Redesigning a Minibinder for a Brachyspira Sensor Histidine Kinase

The surface that this binder covers on its target, a sensor histidine kinase from Brachyspira, is a patch of beta strands and adjoining loops where hydrophobic side chains lie among polar and charged ones. The binder, 67 residues long, meets it with its N-terminal loop, its first strand and a helix.

Target sequence: MLIILTKNSFFIIEKPVRIYKASINGTLIKNYNLIIEDDQRHKFFILSSDCLDTIDRGYITICDRIKWNIKSKSPDPFIDFTNYEEGKQ

Starting binder: RARHYRIVIERDDDEGRLIGRLFAIRPGEAEADAPEPVVEIVVPDTVSYNAARQRLARRLLEVYRAQ

The predicted pose of the binder on its target:
Amino acid sequence: MLIILTKNSFFIIEKPVRIYKASINGTLIKNYNLIIEDDQRHKFFILSSDCLDTIDRGYITICDRIKWNIKSKSPDPFIDFTNYEEGKQ
Amino acid sequence: RARHYRIVIERDDDEGRLIGRLFAIRPGEAEADAPEPVVEIVVPDTVSYNAARQRLARRLLEVYRAQ
């Protein structure tokens, strides 16, 4: 389970199966989304940025939390992303 | 069961309050025009917007776990 807070959204993702980066079409400046897909193929558009390093930091944060929660006696599904730009669907 | 919620925080200058609301977004919809929030909080306007977001999140988790 992941629980993600952004400035404008709150996501509850019970069974995340895929986390990936995707280009955002139709913009003059290249932008990218960080996307989570669940076991029911629902897509959650978590973050956006024109900088891939920013997207990679978000990706690493999520992966590190999942790894921690698998091994920890006190798992914490909560991730605060309020300092990032919103995902764009 | 909803998995995505939109956060709306409004300032009431007359009463010195922030009003925070969460609206459920249905699967496959980009934006919900839902009439009723699933969670509403009222806090003093001295509470930061980020603190209000976190209080909304904790309130929603209480409601979510009770289902």
């Amino acid at each position: 389970m992941l629980i993600i807070l952004t400035k404008n959204s709150f996501f509850i993702i019970e069974k995340p199966v895929r986390i990936y980066k995707a280009s955002i079409n139709g913009t003059l400046i290249k932008n990218y989304n960080l996307i989570i897909e669940d076991d029911q193929r629902h897509k959650f558009f978590i973050l956006s940025s024109d900088c891939l390093d920013t997207i990679d930091r978000g990706y690493i944060t999520i992966c590190d939390r999942i790894k921690w929660n698998i091994k920890s006696k006190s798992p914490d599904p909560f991730i605060d992303f309020t300092n990032y730009e919103e995902g764009k669907q | 069961r909803a998995r995505h919620y939109r956060i709306v925080i409004e300032r009431d200058d007359d009463e010195g309050r922030l009003i925070g609301r969460l609206f459920a977004i249905r699967p496959g919809e980009a934006e919900a025009d839902a009439p009723e929030p699933v969670v509403e909080i009222v806090v003093p306007d001295t509470v930061s917007y980020n603190a209000a977001r976190q209080r909304l999140a904790r309130r929603l988790l209480e409601v979510y776990r009770a289902q």

All structures here are computed rather than measured, so every effect on binding is a prediction. Each step mutates the baseline, meaning the best design so far. Mutations are always in the binder, and target residues are identified as such.

Step 1 changes H to Q at position 4, in the first strand, where the histidine hydrogen-bonds to target S9 and rests against target F11. The predicted binding verdict is neutral, and the baseline stays. Glutamine keeps the packing but loses the hydrogen bond, which suggests that this bond contributes little.

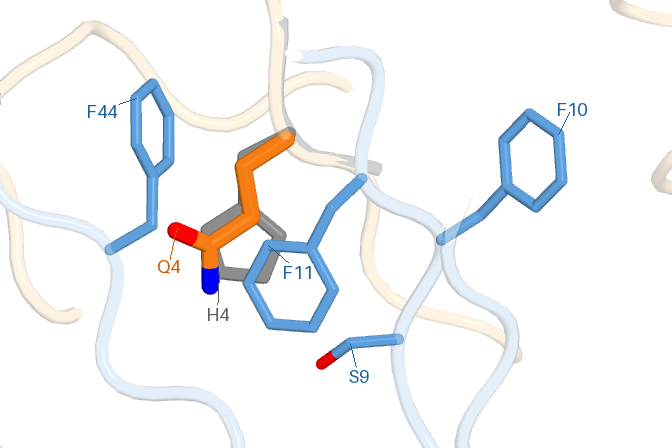
H to Q at position 4 beside target S9, F10, F11 and F44, with the old side chain gray, the new one orange and target residues blue. Dashes in these pictures mark polar contacts in a single prediction; the discussion ignores those that don't recur across predictions.

Step 2 changes R to A at position 53. This helix arginine lies against target L5 and K7 and hydrogen-bonds to the latter's backbone. The variant is predicted to underperform the baseline by a wide margin. Alanine reaches only target L5, and the packing around target F10 shifts, with binder I7, L22 and L56 replacing L60 and L61. A methyl group cannot donate a hydrogen bond, so the helix probably loses a tether to the target loop.

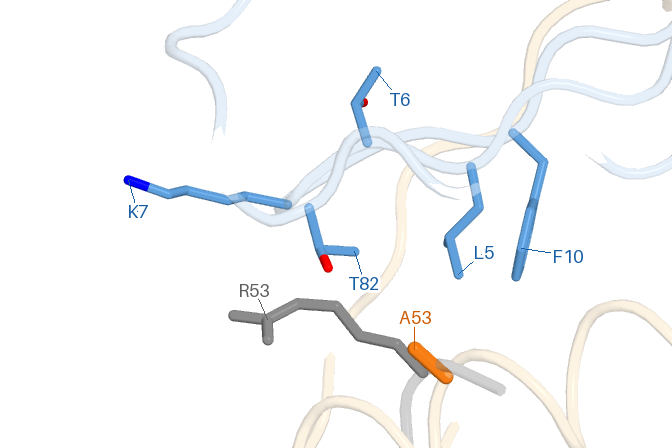
R to A at position 53, with target L5, T6, K7, F10 and T82.

Step 3 combines I to D at position 7, Q to F at position 54 and L to V at position 60. I7 pairs its backbone with target N8 and touches target S9, while in the helix Q54 hydrogen-bonds to target D80 and L60 touches target F10. The prediction is a large regression, and no reliable bound arrangement emerges. A partly buried charge, a lost hydrogen bond or looser packing could each be responsible.

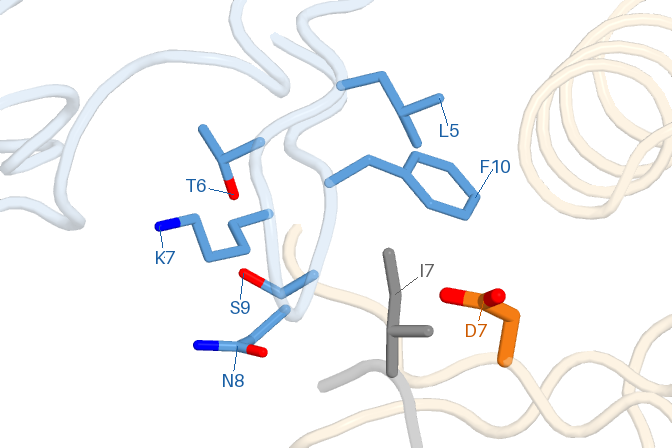
I to D at position 7, beside target residues L5 through F10.

Step 4 changes E to L at position 29, a loop site without lasting contact with the target. The computed verdict is an impaired binder. Leucine makes no lasting contact either, so the interface does not explain the loss.

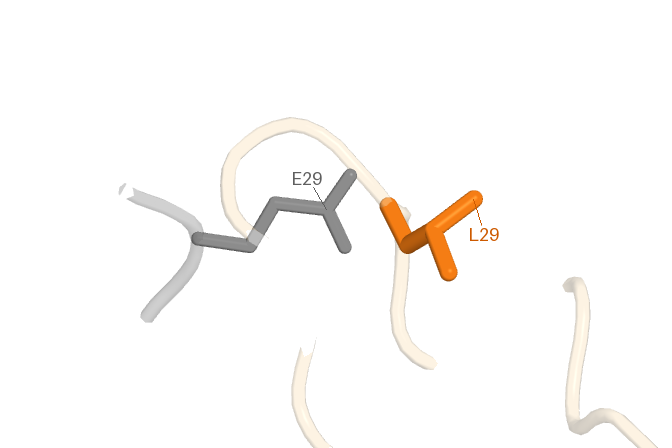
E to L at position 29, with the old binder overlaid on the new pose and no target residue near enough to draw.

Step 5 changes R to K at position 3. This loop arginine pairs its backbone with target I12, forms a salt bridge with target D38, hydrogen-bonds to target Q40 and H42, and leans on target F44. Relative to the baseline, predicted binding is essentially unchanged. Lysine keeps the backbone bond and the packing, but trades the other contacts for a salt bridge with target E14, which may compensate.

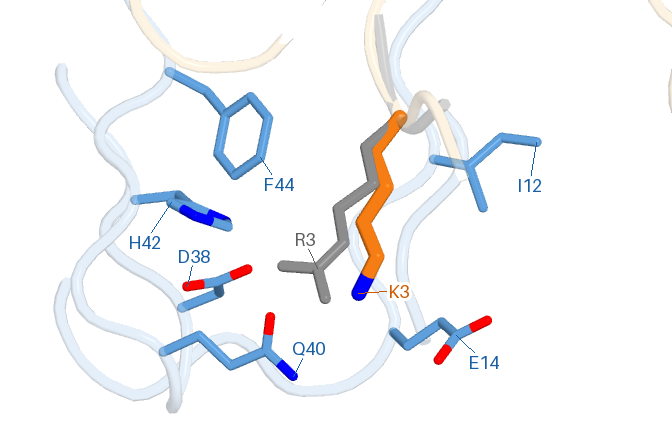
R to K at position 3, among target I12, E14, D38, Q40, H42 and F44.

Step 6 brings Y to F at position 5, A to R at position 30 and L to F at position 60. Strand residue Y5 pairs its backbone with target F10 and covers target F10 and I12. L60 also meets target F10, whereas loop residue A30 has no regular partner. Modelled binding is flat. F5 keeps the tyrosine's contacts, R30 stays free and F60 extends to target I12. Other packing rearranges and binder R1 loses its salt bridge with target E14, so gains and losses may cancel.

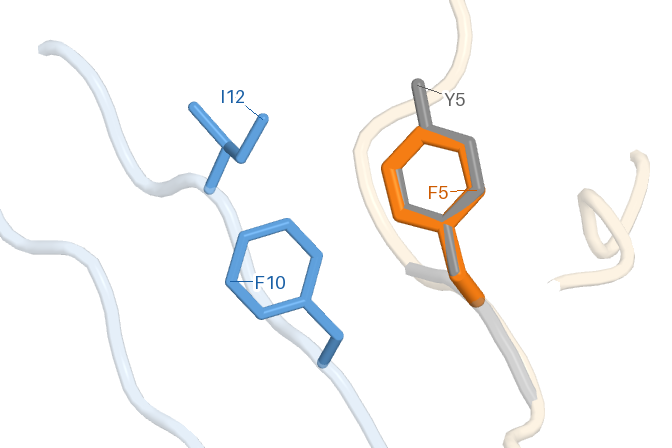
Y to F at position 5, against target F10 and I12.

Step 7 joins A to G at position 30, L to Y at position 60 and L to K at position 61. A30 lies off the interface, both leucines touch target F10, and L61 also touches target I3. The predicted verdict is strongly unfavorable, with no dependable pose. Lysine's charge on a hydrophobic patch is a plausible cause, although the mutations are not tested separately.

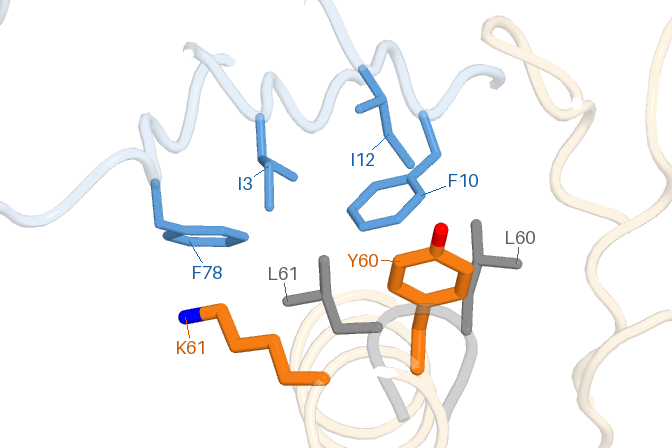
L to Y at position 60 and L to K at position 61, with target I3, F10, I12 and F78.

Step 8 makes I to L at position 7, A to H at position 30 and Y to M at position 64. I7 lies along target N8 and S9, A30 is free, and helix residue Y64 touches target I12 and hydrogen-bonds to target E14. This set is predicted to roughly match the baseline. L7 preserves the strand contacts, H30 reaches target Q89, and M64 keeps the packing without the hydrogen bond. Similar hydrophobic bulk appears to suffice at positions 7 and 64.

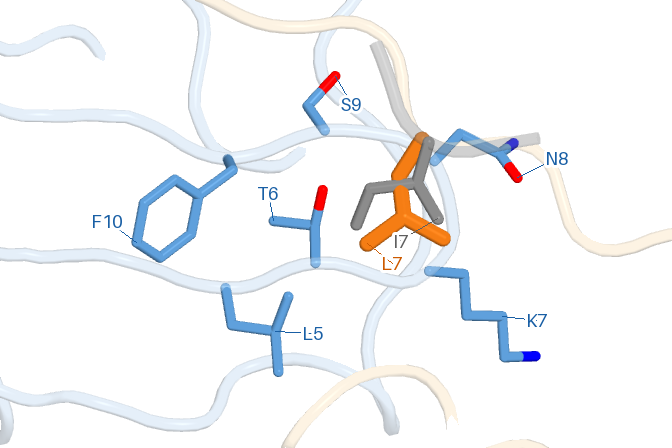
I to L at position 7, beside target residues L5 through F10.

Step 9 isolates Y to F at position 5, where the tyrosine lies over target F10 and I12. The prediction shows no real change from the baseline. Phenylalanine makes the same contacts, though binder R1 again lets go of target E14. The tyrosine hydroxyl seems dispensable.

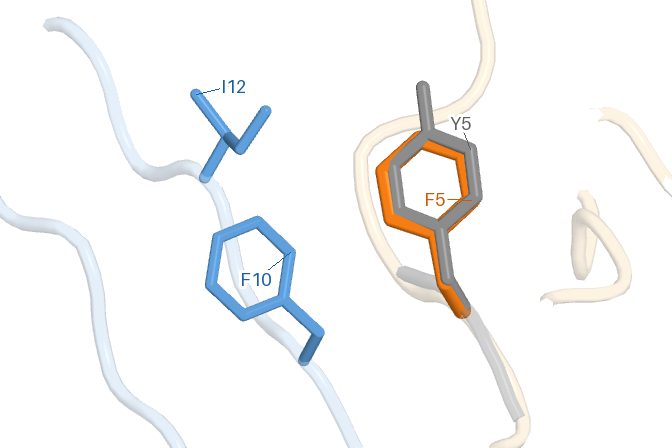
Y to F at position 5 alone, with target F10 and I12.

Step 10 combines R to W at position 3, N to R at position 50 and R to E at position 53. R3 engages the polar group around target D38, helix residue N50 hydrogen-bonds to target T82, and R53 holds the backbone of target K7. The computed verdict is a severely impaired binder that cannot be placed with confidence. Glutamate cannot donate arginine's hydrogen bond, which echoes step 2, but either other mutation may contribute.

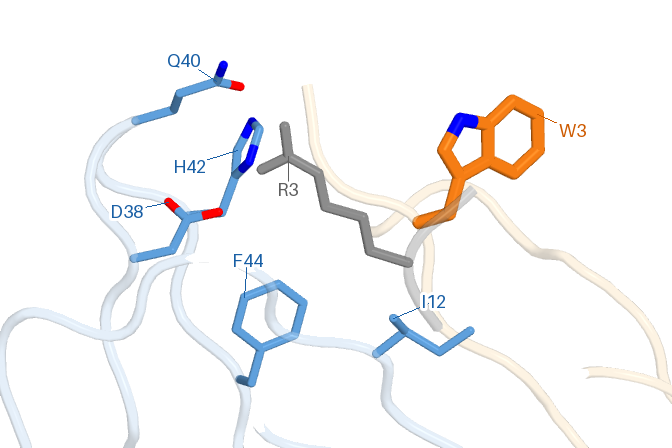
R to W at position 3, overlaid on the earlier design's pose, with target I12, D38, Q40, H42 and F44.

Step 11 changes Y to F at position 64, where the tyrosine touches target I12 and hydrogen-bonds to target E14. Relative to the baseline, expected binding holds steady. The ring still meets target I12, while binder R3 forms a salt bridge with target E14 and drops its hydrogen bond to target H42. The hydroxyl's role appears easily replaced.

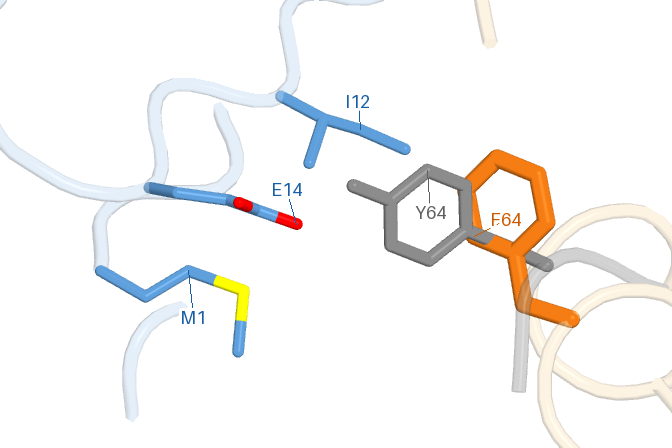
Y to F at position 64, near target M1, I12 and E14.

Step 12, still on the starting design, makes H to Q at position 4, Y to W at position 5 and I to V at position 25. H4 contacts target S9 and F11, Y5 contacts target F10 and I12, and loop residue I25 has no persistent partner. Predicted binding rises sharply, and all three mutations enter the baseline. Q4 touches target F11, W5 keeps the tyrosine's backbone bond and packing, and binder Q54 now meets target L5 and F78. Because Q4 alone is neutral and V25 remains off the interface, the broader tryptophan ring is a plausible contributor, but no variant isolates it.

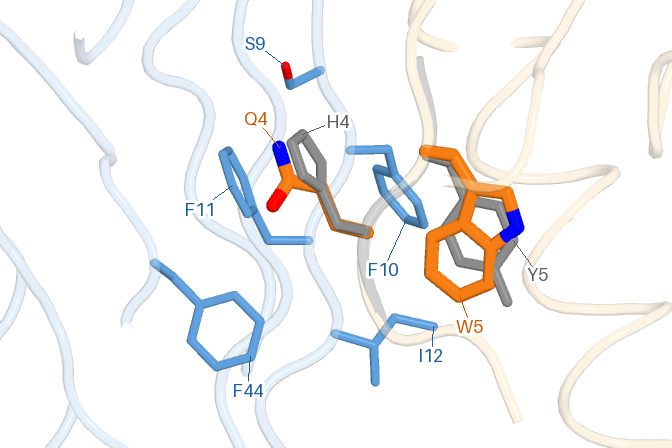
Y to W at position 5 and H to Q at position 4, with target S9, F10, F11, I12 and F44.

Step 13 changes E to K at position 29, the loop glutamate with no settled target partner. Against the new baseline, the predicted verdict is neutral. K29 gains a backbone hydrogen bond to target Q89, but that residue ends the chain shown and may be too mobile to offer much.

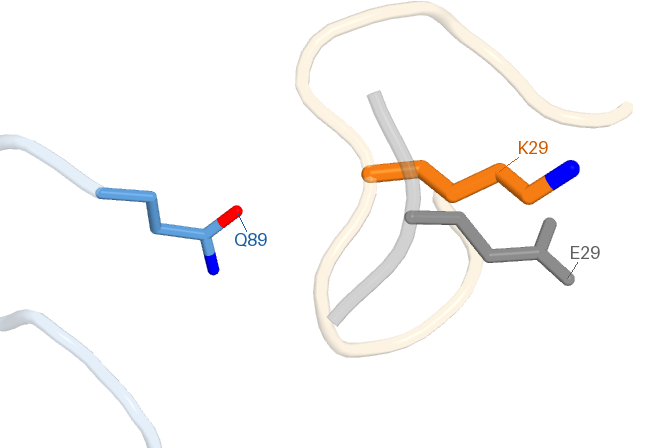
E to K at position 29, with target Q89.

Step 14 changes Y to R at position 64, replacing the ring that contacts target I12 and E14. The variant is expected to perform about as well as the baseline. Arginine still lies against target I12 and forms a salt bridge with target E14. Its hydrocarbon stem probably stands in for the ring, with little net gain from the charge.

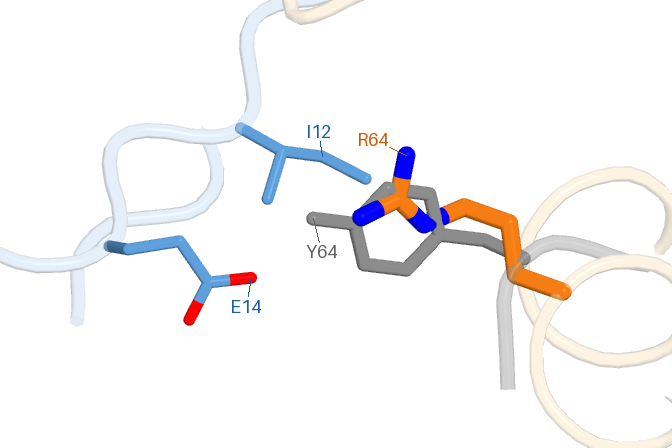
Y to R at position 64, with target I12 and E14.

Step 15 changes R to Q at position 3, where the arginine contacts target I12, D38, Q40, H42 and F44. The prediction is no appreciable change. Glutamine retains the backbone bond, hydrogen-bonds to target D38 and H42, and rests on target F44. Together with step 5, this suggests that a fairly long polar side chain serves here, charged or not.

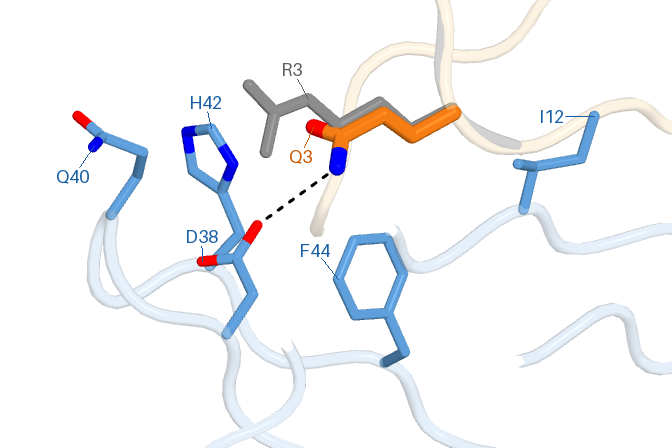
R to Q at position 3, among target I12, D38, Q40, H42 and F44.

Step 16 brings P to I at position 27, R to K at position 53 and Y to P at position 64. Loop residue P27 has no regular partner, R53 holds the target loop at K7, and Y64 meets target I12 and E14. The computed verdict is a greatly impaired binder. I27 touches target H42 and K53 keeps the bond to the target backbone, but P64 loses its hold on the target. Proline lacks the amide hydrogen a helix relies on and may distort the helix end, though the other mutations could share the blame.

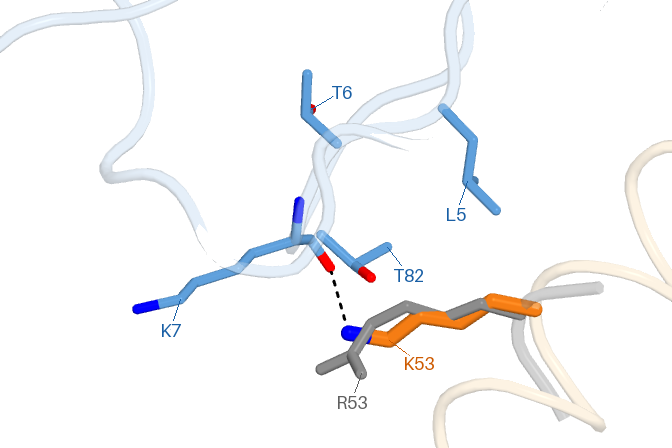
R to K at position 53, with target L5, T6, K7 and T82.

Step 17 makes N to V at position 50, L to N at position 61 and Y to F at position 64. Along the helix, N50 contacts target T82, L61 target I3 and F10, and Y64 target I12 and E14. Relative to the baseline, predicted binding deteriorates steeply, leaving no trustworthy pose. Since F64 is tolerated in step 11, suspicion falls on the other two, particularly a polar asparagine facing hydrophobic partners.

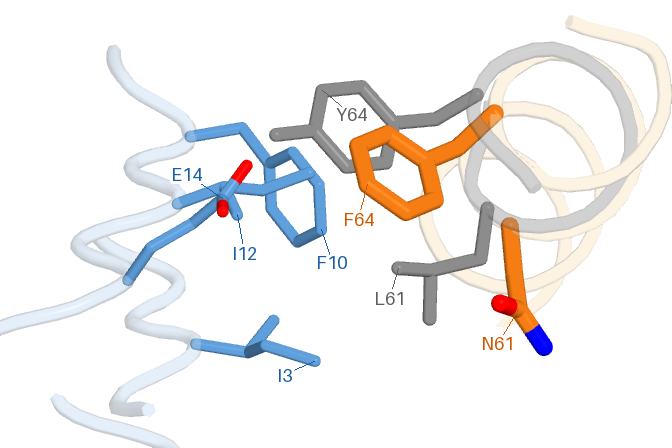
L to N at position 61 and Y to F at position 64, overlaid on the earlier design's pose, with target I3, F10, I12 and E14.

Step 18 changes I to V at position 7, the strand residue lying along target N8 and S9. Modelled binding goes up, and the mutation joins the baseline. Valine keeps those contacts and adds target F10. Binder L22 also reaches that ring and Q4 hydrogen-bonds to target S9, while W5 stops packing against target F10 and N50 leaves target T82. Valine suits a strand and is smaller than isoleucine or leucine, so it may let the surfaces settle closer.

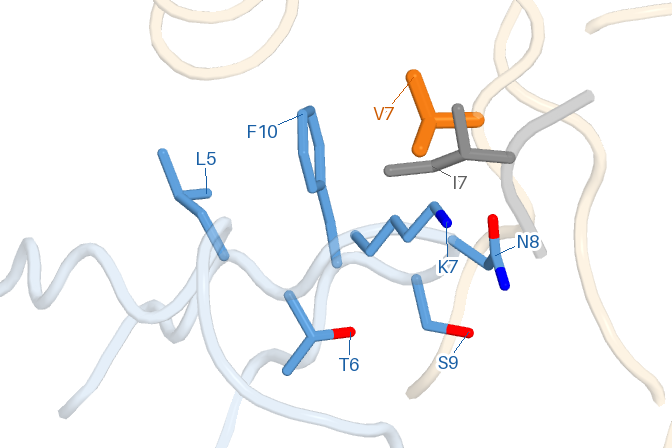
I to V at position 7, beside target residues L5 through F10.

Step 19 changes L to F at position 22, in the second strand, where the leucine touches target F10. The predicted verdict is strongly unfavorable, and the baseline stays. F22 makes no lasting target contact, Q4 loses target S9, and R53 loses its packing on target F10, although W5 regains that ring. The larger side chain probably does not fit and displaces its neighbors.

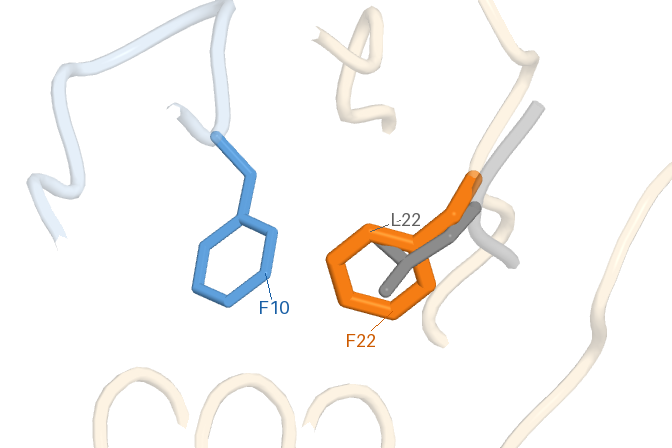
L to F at position 22, with target F10.

The best design overall comes from step 18 and is predicted to bind far better than the start. It carries H to Q at position 4, Y to W at position 5, I to V at position 7 and I to V at position 25.

Final binder: RARQWRVVIERDDDEGRLIGRLFAVRPGEAEADAPEPVVEIVVPDTVSYNAARQRLARRLLEVYRAQ

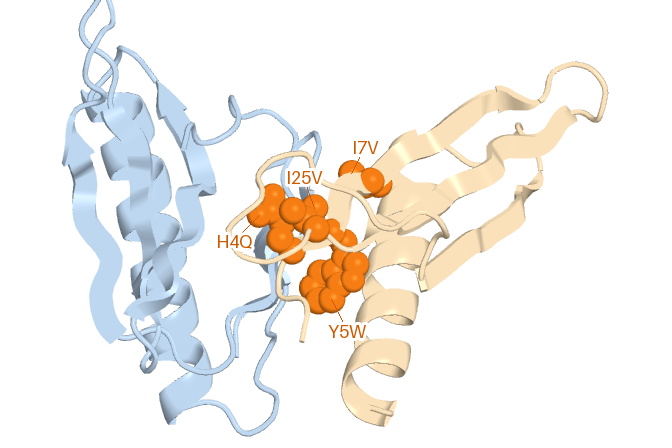
The final complex, with the target pale blue, the binder pale orange and the side chains that differ from the start as orange spheres.

The predictions favor a binder that pairs its backbone at positions 3, 5 and 7 with target I12, F10 and N8, and surrounds target F10 with well-fitted hydrophobic side chains. Valine is preferred at position 7, and tryptophan at position 5 does well in company with Q4 and V25. Leucines at positions 22, 56 and 60 and alanine at 57 meet target F10, while L61 covers target I3 and F78. Among the polar residues, R53 is worth keeping for its hold on the target loop backbone, and Q54 supplies a hydrogen bond to target D80. Other sites are more forgiving: position 3 accepts R, K or Q, and position 64 accepts Y, F, M or R, all of which reach target I12.

The predictions disfavor alanine at position 53, phenylalanine at 22 and, for unexplained reasons, leucine at 29. With less certainty, because these appear only in combinations, they also argue against an acid at position 7 or 53, a polar or charged residue at 61, and proline at 64.